# Substitutions in a nanobody designed against CopZ

The target was the copper resistance protein CopZ from Pseudomonadota.

Target sequence: MPTFDVRGMTCGHCVKAVTASIHELDPAARVDVDLAGGVVKVESDRPAEAIANAIVEAGYEARPVS

Starting nanobody, numbered sequentially rather than by an antibody scheme: QVQLVESGGGSVQAGGSLRLSCVASGDTDNILWLGWFRQAPGKEREGVAALIELTGRTYYADSVKGRFTVSLDNAKNTVYLQMNSLKPEDTALYYCAALVLQTSSGTYKNDFAYWGQGTQVTVSA

The predicted pose of the binder on its target:
Amino acid sequence: MPTFDVRGMTCGHCVKAVTASIHELDPAARVDVDLAGGVVKVESDRPAEAIANAIVEAGYEARPVS
Amino acid sequence: QVQLVESGGGSVQAGGSLRLSCVASGDTDNILWLGWFRQAPGKEREGVAALIELTGRTYYADSVKGRFTVSLDNAKNTVYLQMNSLKPEDTALYYCAALVLQTSSGTYKNDFAYWGQGTQVTVSA
Repeated sequence: MPTFDVRGMTCGHCVKAVTASIHELDPAARVDVDLAGGVVKVESDRPAEAIANAIVEAGYEARPVS
Repeated sequence: QVQLVESGGGSVQAGGSLRLSCVASGDTDNILWLGWFRQAPGKEREGVAALIELTGRTYYADSVKGRFTVSLDNAKNTVYLQMNSLKPEDTALYYCAALVLQTSSGTYKNDFAYWGQGTQVTVSA
């Protein structure tokens, strides 16, 4: 399950925006967000690079971790 | 909690049109997307159309592209499915579904969907 370190999320609206951008790539993706930790976990058949790009397109920095 | 109520199902002849409606109520502020699924007798439930609430982006199954249109009226929390050029193969029980962003102590998840009871669509040859 790809995990991303995501910078710039400050509130629940940011979480909804990040999640929506991932769903534009894969509407079936499961997305878990730890807002305070800046951690996003994504269950999807799409490559981690595509998911990271979707988060960046939402306006946030994203770095794959483990 | 989100409640979904479908309406607009019925019987039509092939080539006809129907418009399904789904009214969402309850905690609707955290809806991520709204969509339509269908299940024909003896078949697995399949996705038909979906709309991402925040962006308005729409998705369609290949079998319905060009014939069906999903839309959202945010003021009424109502998602519609306009079904044109209906075929006997479209006969199914149609369900409205909402994927909801759930939160607990700063953790957000979208692994839970709410479902309506379904509305029957029957297309005669």

All structures and binding outcomes here were predicted by computer, not measured.

## Round 1: Y59E + Y108R

Judged against the starting baseline, the Y59E + Y108R variant's predicted hold on CopZ was looser. In the binder's CDR2, Y59 had rested against target E24 and P27 and hydrogen-bonded to the backbone of H23 and E24. In CDR3, Y108 had covered target G12, V15 and L35 while pairing its backbone with V33. Charged replacements probably suited these largely nonpolar contacts poorly, but the variant could not be placed reliably, and neither substitution could be blamed alone. Both were discarded.

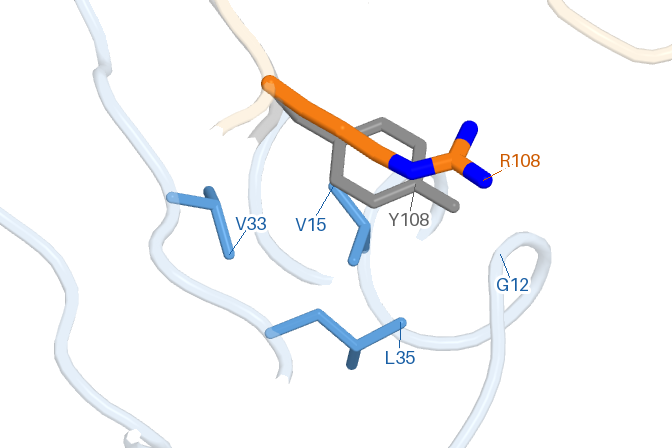
Binder Y108R, with the old side chain in gray, the new one in orange, and target G12, V15, V33 and L35 in blue. Only one of the repeated predictions is pictured each time, with dashes for its possible hydrogen bonds; the text goes by what most predictions agree on, which may be fewer bonds.

## Round 2: L99Q + T107S

In silico, L99Q + T107S left predicted affinity about the same. In CDR3, position 99 only grazed target H23 with either side chain, while position 107 went from brushing target V33 to lying against A28. Binder W33 traded its hydrogen bond to the target's P27 backbone for one to H23 and gained packing on P27, whereas binder L32 and Y59 lost some packing. Gains and losses may have canceled, and the baseline stood.

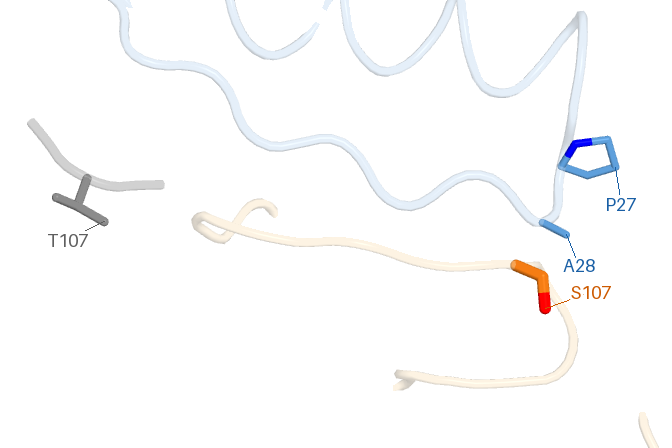
Binder T107S with target P27 and A28, the old binder overlaid on the new pose.

## Round 3: R57Q + L99D

The modeled complex suggested that R57Q + L99D tightened binding relative to the baseline. In CDR2, glutamine 57 leaned on target E24 as arginine had, and in CDR3, aspartate 99 skimmed target H23 as leucine had. Binder N110 lost its hydrogen bond to target H23 and its packing on V31, and binder D111 eased away from target R30. These contacts did not explain the gain. Both substitutions entered the baseline.

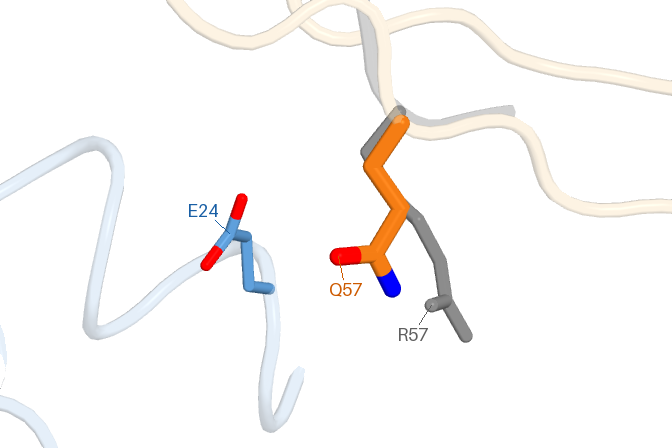
Binder R57Q beside target E24.

## Round 4: L32I

L32I was expected to weaken binding sharply. The CDR1 leucine had nestled against T19 and H23 on the target's helix, and the isoleucine variant yielded no dependable binding arrangement. Isoleucine is just as large and similarly hydrophobic but branches closer to the backbone, so this spot probably depended on leucine's particular shape. L32 stayed.

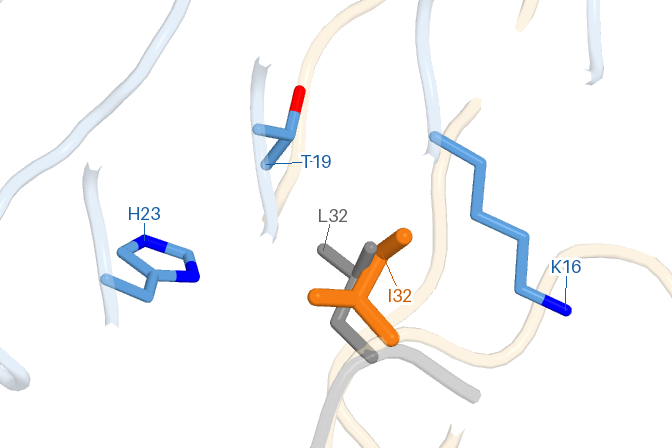
Binder L32I with target K16, T19 and H23.

## Round 5: E53K

The model estimated that E53K greatly diminished binding. Binder E53, in CDR2, had formed a salt bridge with target K16. The variant's placement was too uncertain to read contacts from, but reversing the charge presumably replaced that attraction with repulsion between lysines. The baseline kept its glutamate.

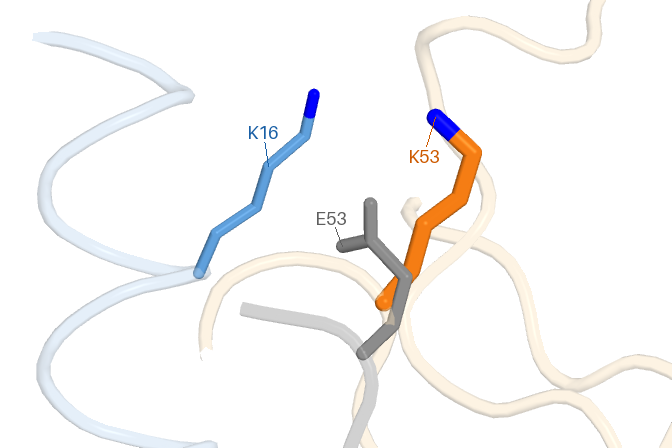
Binder E53K beside target K16.

## Round 6: L32Q + K109R

With L32Q + K109R in place, the nanobody was predicted to bind far worse. Binder L32 had lain against target T19 and H23, and K109 in CDR3 against target D32, but no trustworthy complex emerged for the variant. Arginine preserved a positive charge, whereas glutamine made a hydrophobic side chain polar. Round 4 made L32Q the likelier culprit, although K109R was never tested alone. Neither was kept.

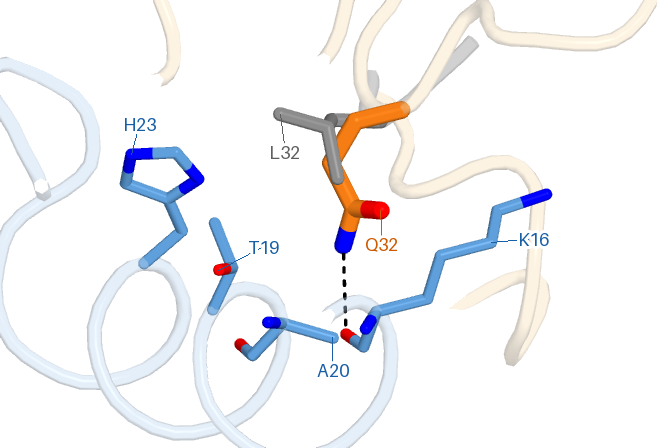
Binder L32Q with target K16, T19, A20 and H23.

## Round 7: Y59F

Compared with the baseline, the Y59F variant's computed grip on the target was firmer. Removing the tyrosine hydroxyl cost this CDR2 residue its hydrogen bonds to the backbone of target H23 and E24, but the ring now lay against E24 as well as P27. A hydrogen bond must repay the cost of stripping water from its partners, and here ring packing may have been worth more. Y59F joined the baseline.

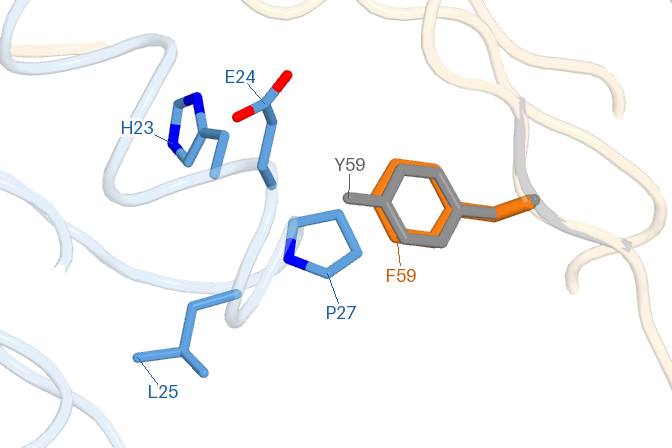
Binder Y59F with target H23, E24, L25 and P27.

## Round 8: T107N

In silico, T107N lowered the expected affinity. The CDR3 threonine had lightly touched D32 and V33 on the target's strand, and asparagine made equally faint contact with V33 and D34. Farther off, binder I31 lost its backbone hydrogen bond to target K16. The short amide apparently found no partner, though such small changes offered only a tentative explanation. The substitution was dropped.

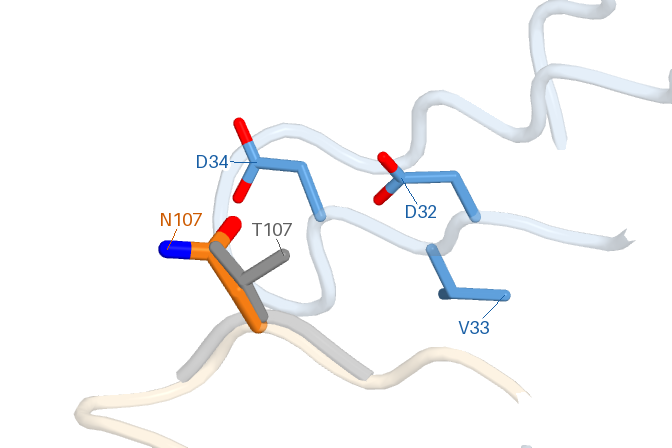
Binder T107N near target D32, V33 and D34.

## Round 9: F59Q + L101V

Modeling suggested that F59Q + L101V loosened binding greatly versus the baseline. Binder F59 had covered target E24 and P27, while L101 in CDR3 had reached target V15 and K16. The variant could not be positioned with confidence. Losing the ring and shortening the leucine plausibly removed packing at both ends of the helix, but their shares could not be separated. The baseline was unchanged.

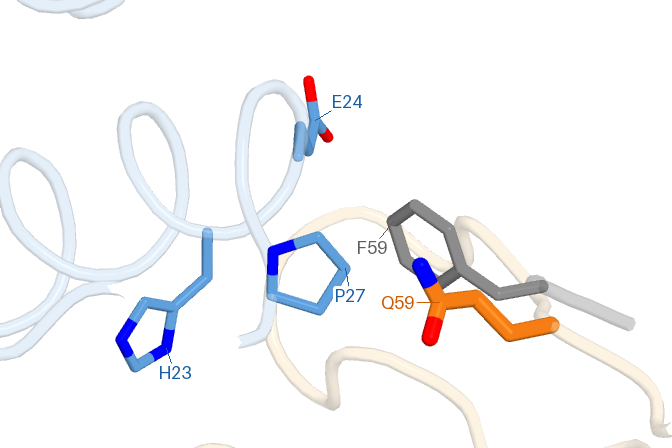
Binder F59Q with target H23, E24 and P27.

## Round 10: T107Q + N110T

T107Q + N110T was expected to improve binding by a wide margin. Where binder T107 had only skimmed the strand, glutamine hydrogen-bonded to target D32 and rested on D34, perhaps using reach that asparagine had lacked. At binder position 110, threonine gave up asparagine's contacts with target H23 and A29 but kept the hydrogen bonds to the V31 backbone, packed against V31 and hydrogen-bonded to R30.

Nearby, binder D99 gained a salt bridge with target R30 and a hydrogen bond to H23, while binder K109 lost its packing on target D32. CDR3 seemed to fit the strand better as a whole, so the credit belonged to the pair. Both were carried forward.

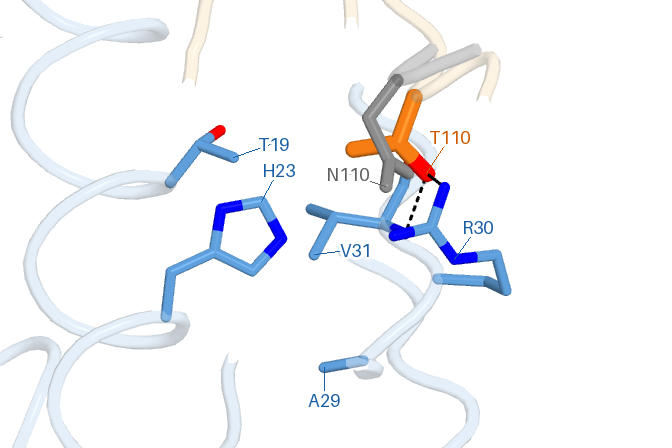
Binder N110T with target T19, H23, A29, R30 and V31.

## Round 11: T103E + S105G

The model estimated that T103E + S105G boosted binding. Neither CDR3 position made lasting contact with CopZ before or after, so direct contacts could not account for the result. Glycine might have eased a turn in the loop, or glutamate might have altered longer-range electrostatics. The pair became part of the baseline.

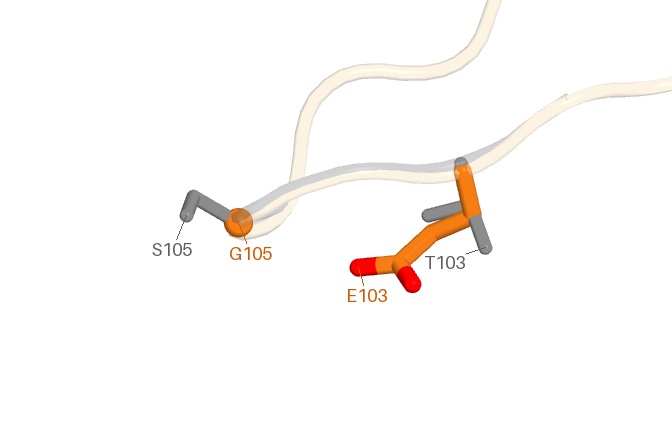
Binder T103E + S105G, with no target residue near enough to draw.

## Round 12: L32D

Carrying L32D, the nanobody was predicted to bind much worse. Leucine had sat snugly against target T19 and H23, whereas aspartate merely grazed T19, A20 and H23. The losses spread to CDR2: binder E53 lost its salt bridge with target K16, and binder T55 and Q57 lost, respectively, packing on target E24 and a hydrogen bond to its backbone. Together with the other replacements here, this suggested that leucine's shape and hydrophobicity helped seat neighboring loops on the helix. L32 was retained.

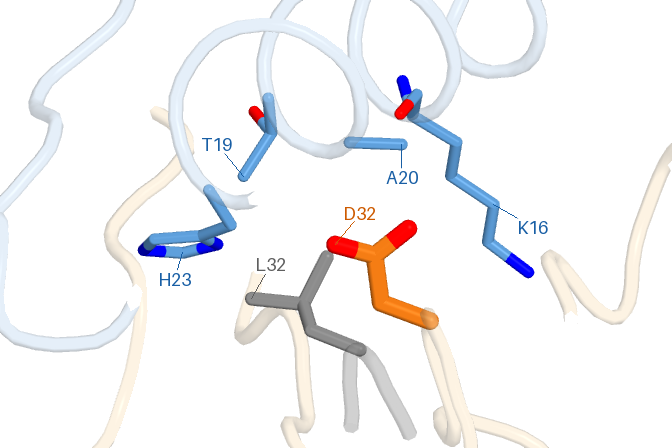
Binder L32D with target K16, T19, A20 and H23.

## Round 13: D99W + T110A

Against the baseline, the D99W + T110A variant's predicted hold was far looser. Tryptophan at binder position 99 forfeited the salt bridge with target R30 and found no stable contact instead. Alanine at 110 kept its backbone pairing and packing with target V31 but, lacking a hydroxyl, lost the side-chain hydrogen bonds to R30 and the V31 backbone. Dismantling this polar network was the likely cause, and neither substitution was adopted. Binder D111 also settled against target R30, close to the like charge of target D32.

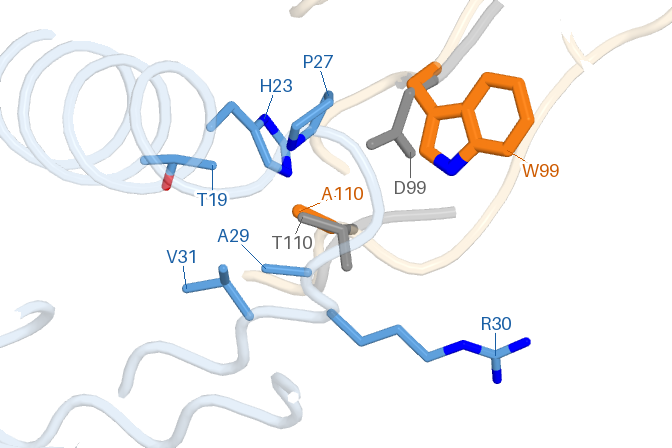
Binder D99W + T110A with target T19, H23, P27, A29, R30 and V31.

## Round 14: G106A + D111T

In silico, G106A + D111T cut predicted affinity steeply. In CDR3, alanine 106 preserved glycine's backbone hydrogen bond with target L35, and position 111 went from brushing target R30 to bonding with it through the binder's backbone. The contacts left the drop unexplained. Glycine may have allowed a loop shape that alanine resisted, or the lost negative charge may have mattered near R30. Both substitutions were set aside.

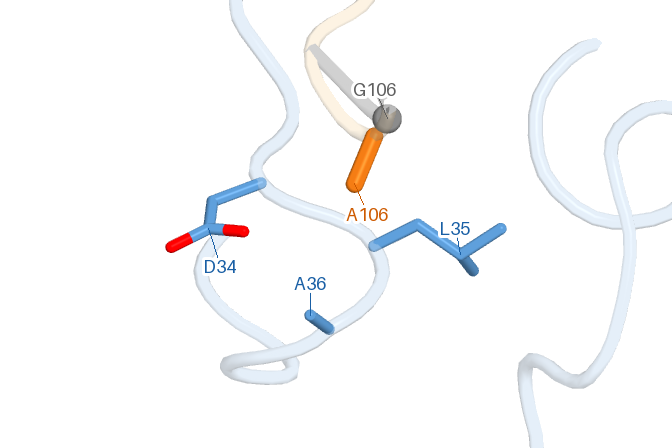
Binder G106A with target D34, L35 and A36.

## Round 15: Y108L

Y108L was expected to weaken binding severely. The CDR3 tyrosine had spanned target G12, V15 and L35 while its backbone paired with V33, and the leucine variant had no reliable placement. Hydrophobicity alone therefore seemed insufficient. The patch probably favored a broad, flat ring, a reading also consistent with round 1. Y108 remained.

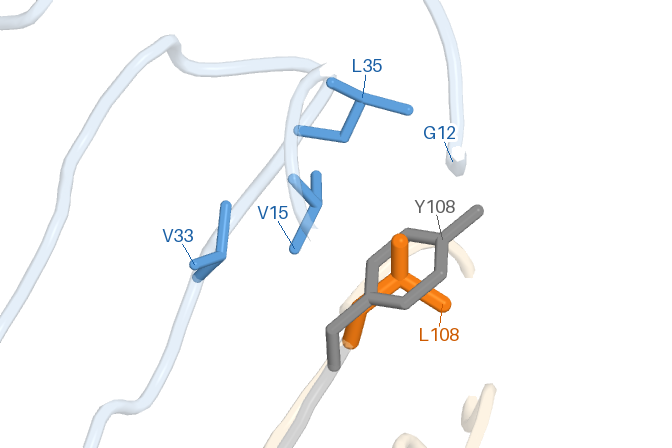
Binder Y108L with target G12, V15, V33 and L35.

## Round 16: F59W + D111K

The modeled complex suggested that F59W + D111K left binding much looser than the baseline's. Tryptophan at binder position 59 still lay on target P27 but no longer on E24. Lysine at binder position 111 touched target R30 as faintly as aspartate had. An oversized ring, a positive charge near arginine, or both could have been responsible. The pair was rejected.

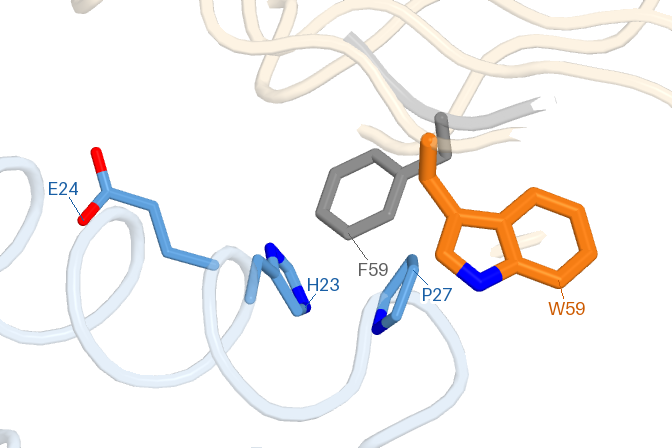
Binder F59W with target H23, E24 and P27.

## The final design

The best design carried R57Q + Y59F + L99D + T103E + S105G + T107Q + N110T. It was predicted to bind far better than the start, with a confidently modeled interface.

Final sequence: QVQLVESGGGSVQAGGSLRLSCVASGDTDNILWLGWFRQAPGKEREGVAALIELTGQTFYADSVKGRFTVSLDNAKNTVYLQMNSLKPEDTALYYCAADVLQESGGQYKTDFAYWGQGTQVTVSA

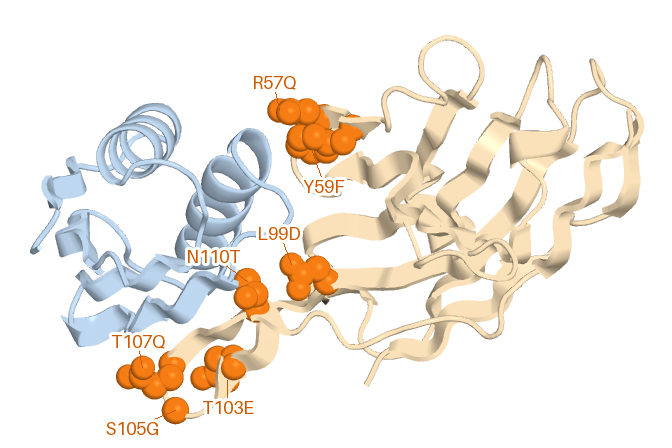
The whole final complex, with the target in pale blue, the binder in pale orange, and side chains that differ from the start as orange spheres.

## What CopZ wanted from a binder

Along the target's helix, the predictions favored leucine at binder position 32 against T19 and H23, glutamate at 53 opposite K16, and phenylalanine at 59 over E24 and the nearby loop residue P27. Binder W33, I52, L54, T55, Q57 and L101 completed this surface, though none was tested alone.

Along the target's strand, they favored backbone pairing from binder G106, Y108 and T110 to target L35, V33 and V31, with the tyrosine ring covering the nonpolar patch at G12, V15 and L35. Paired substitutions pointed to an acid at binder position 99 and a small hydroxyl-bearing side chain at 110 to engage target R30, and to a long amide at 107 to reach target D32 or D34.

The predictions disfavored reshaping or charging binder L32, reversing the charge at 53, placing asparagine at 107 and removing the ring at 108. Less certainly, since the substitutions came in pairs, they also argued against polar, nonaromatic or oversized replacements at 59, disturbing G106 or D111, and depriving target R30 of its polar partners.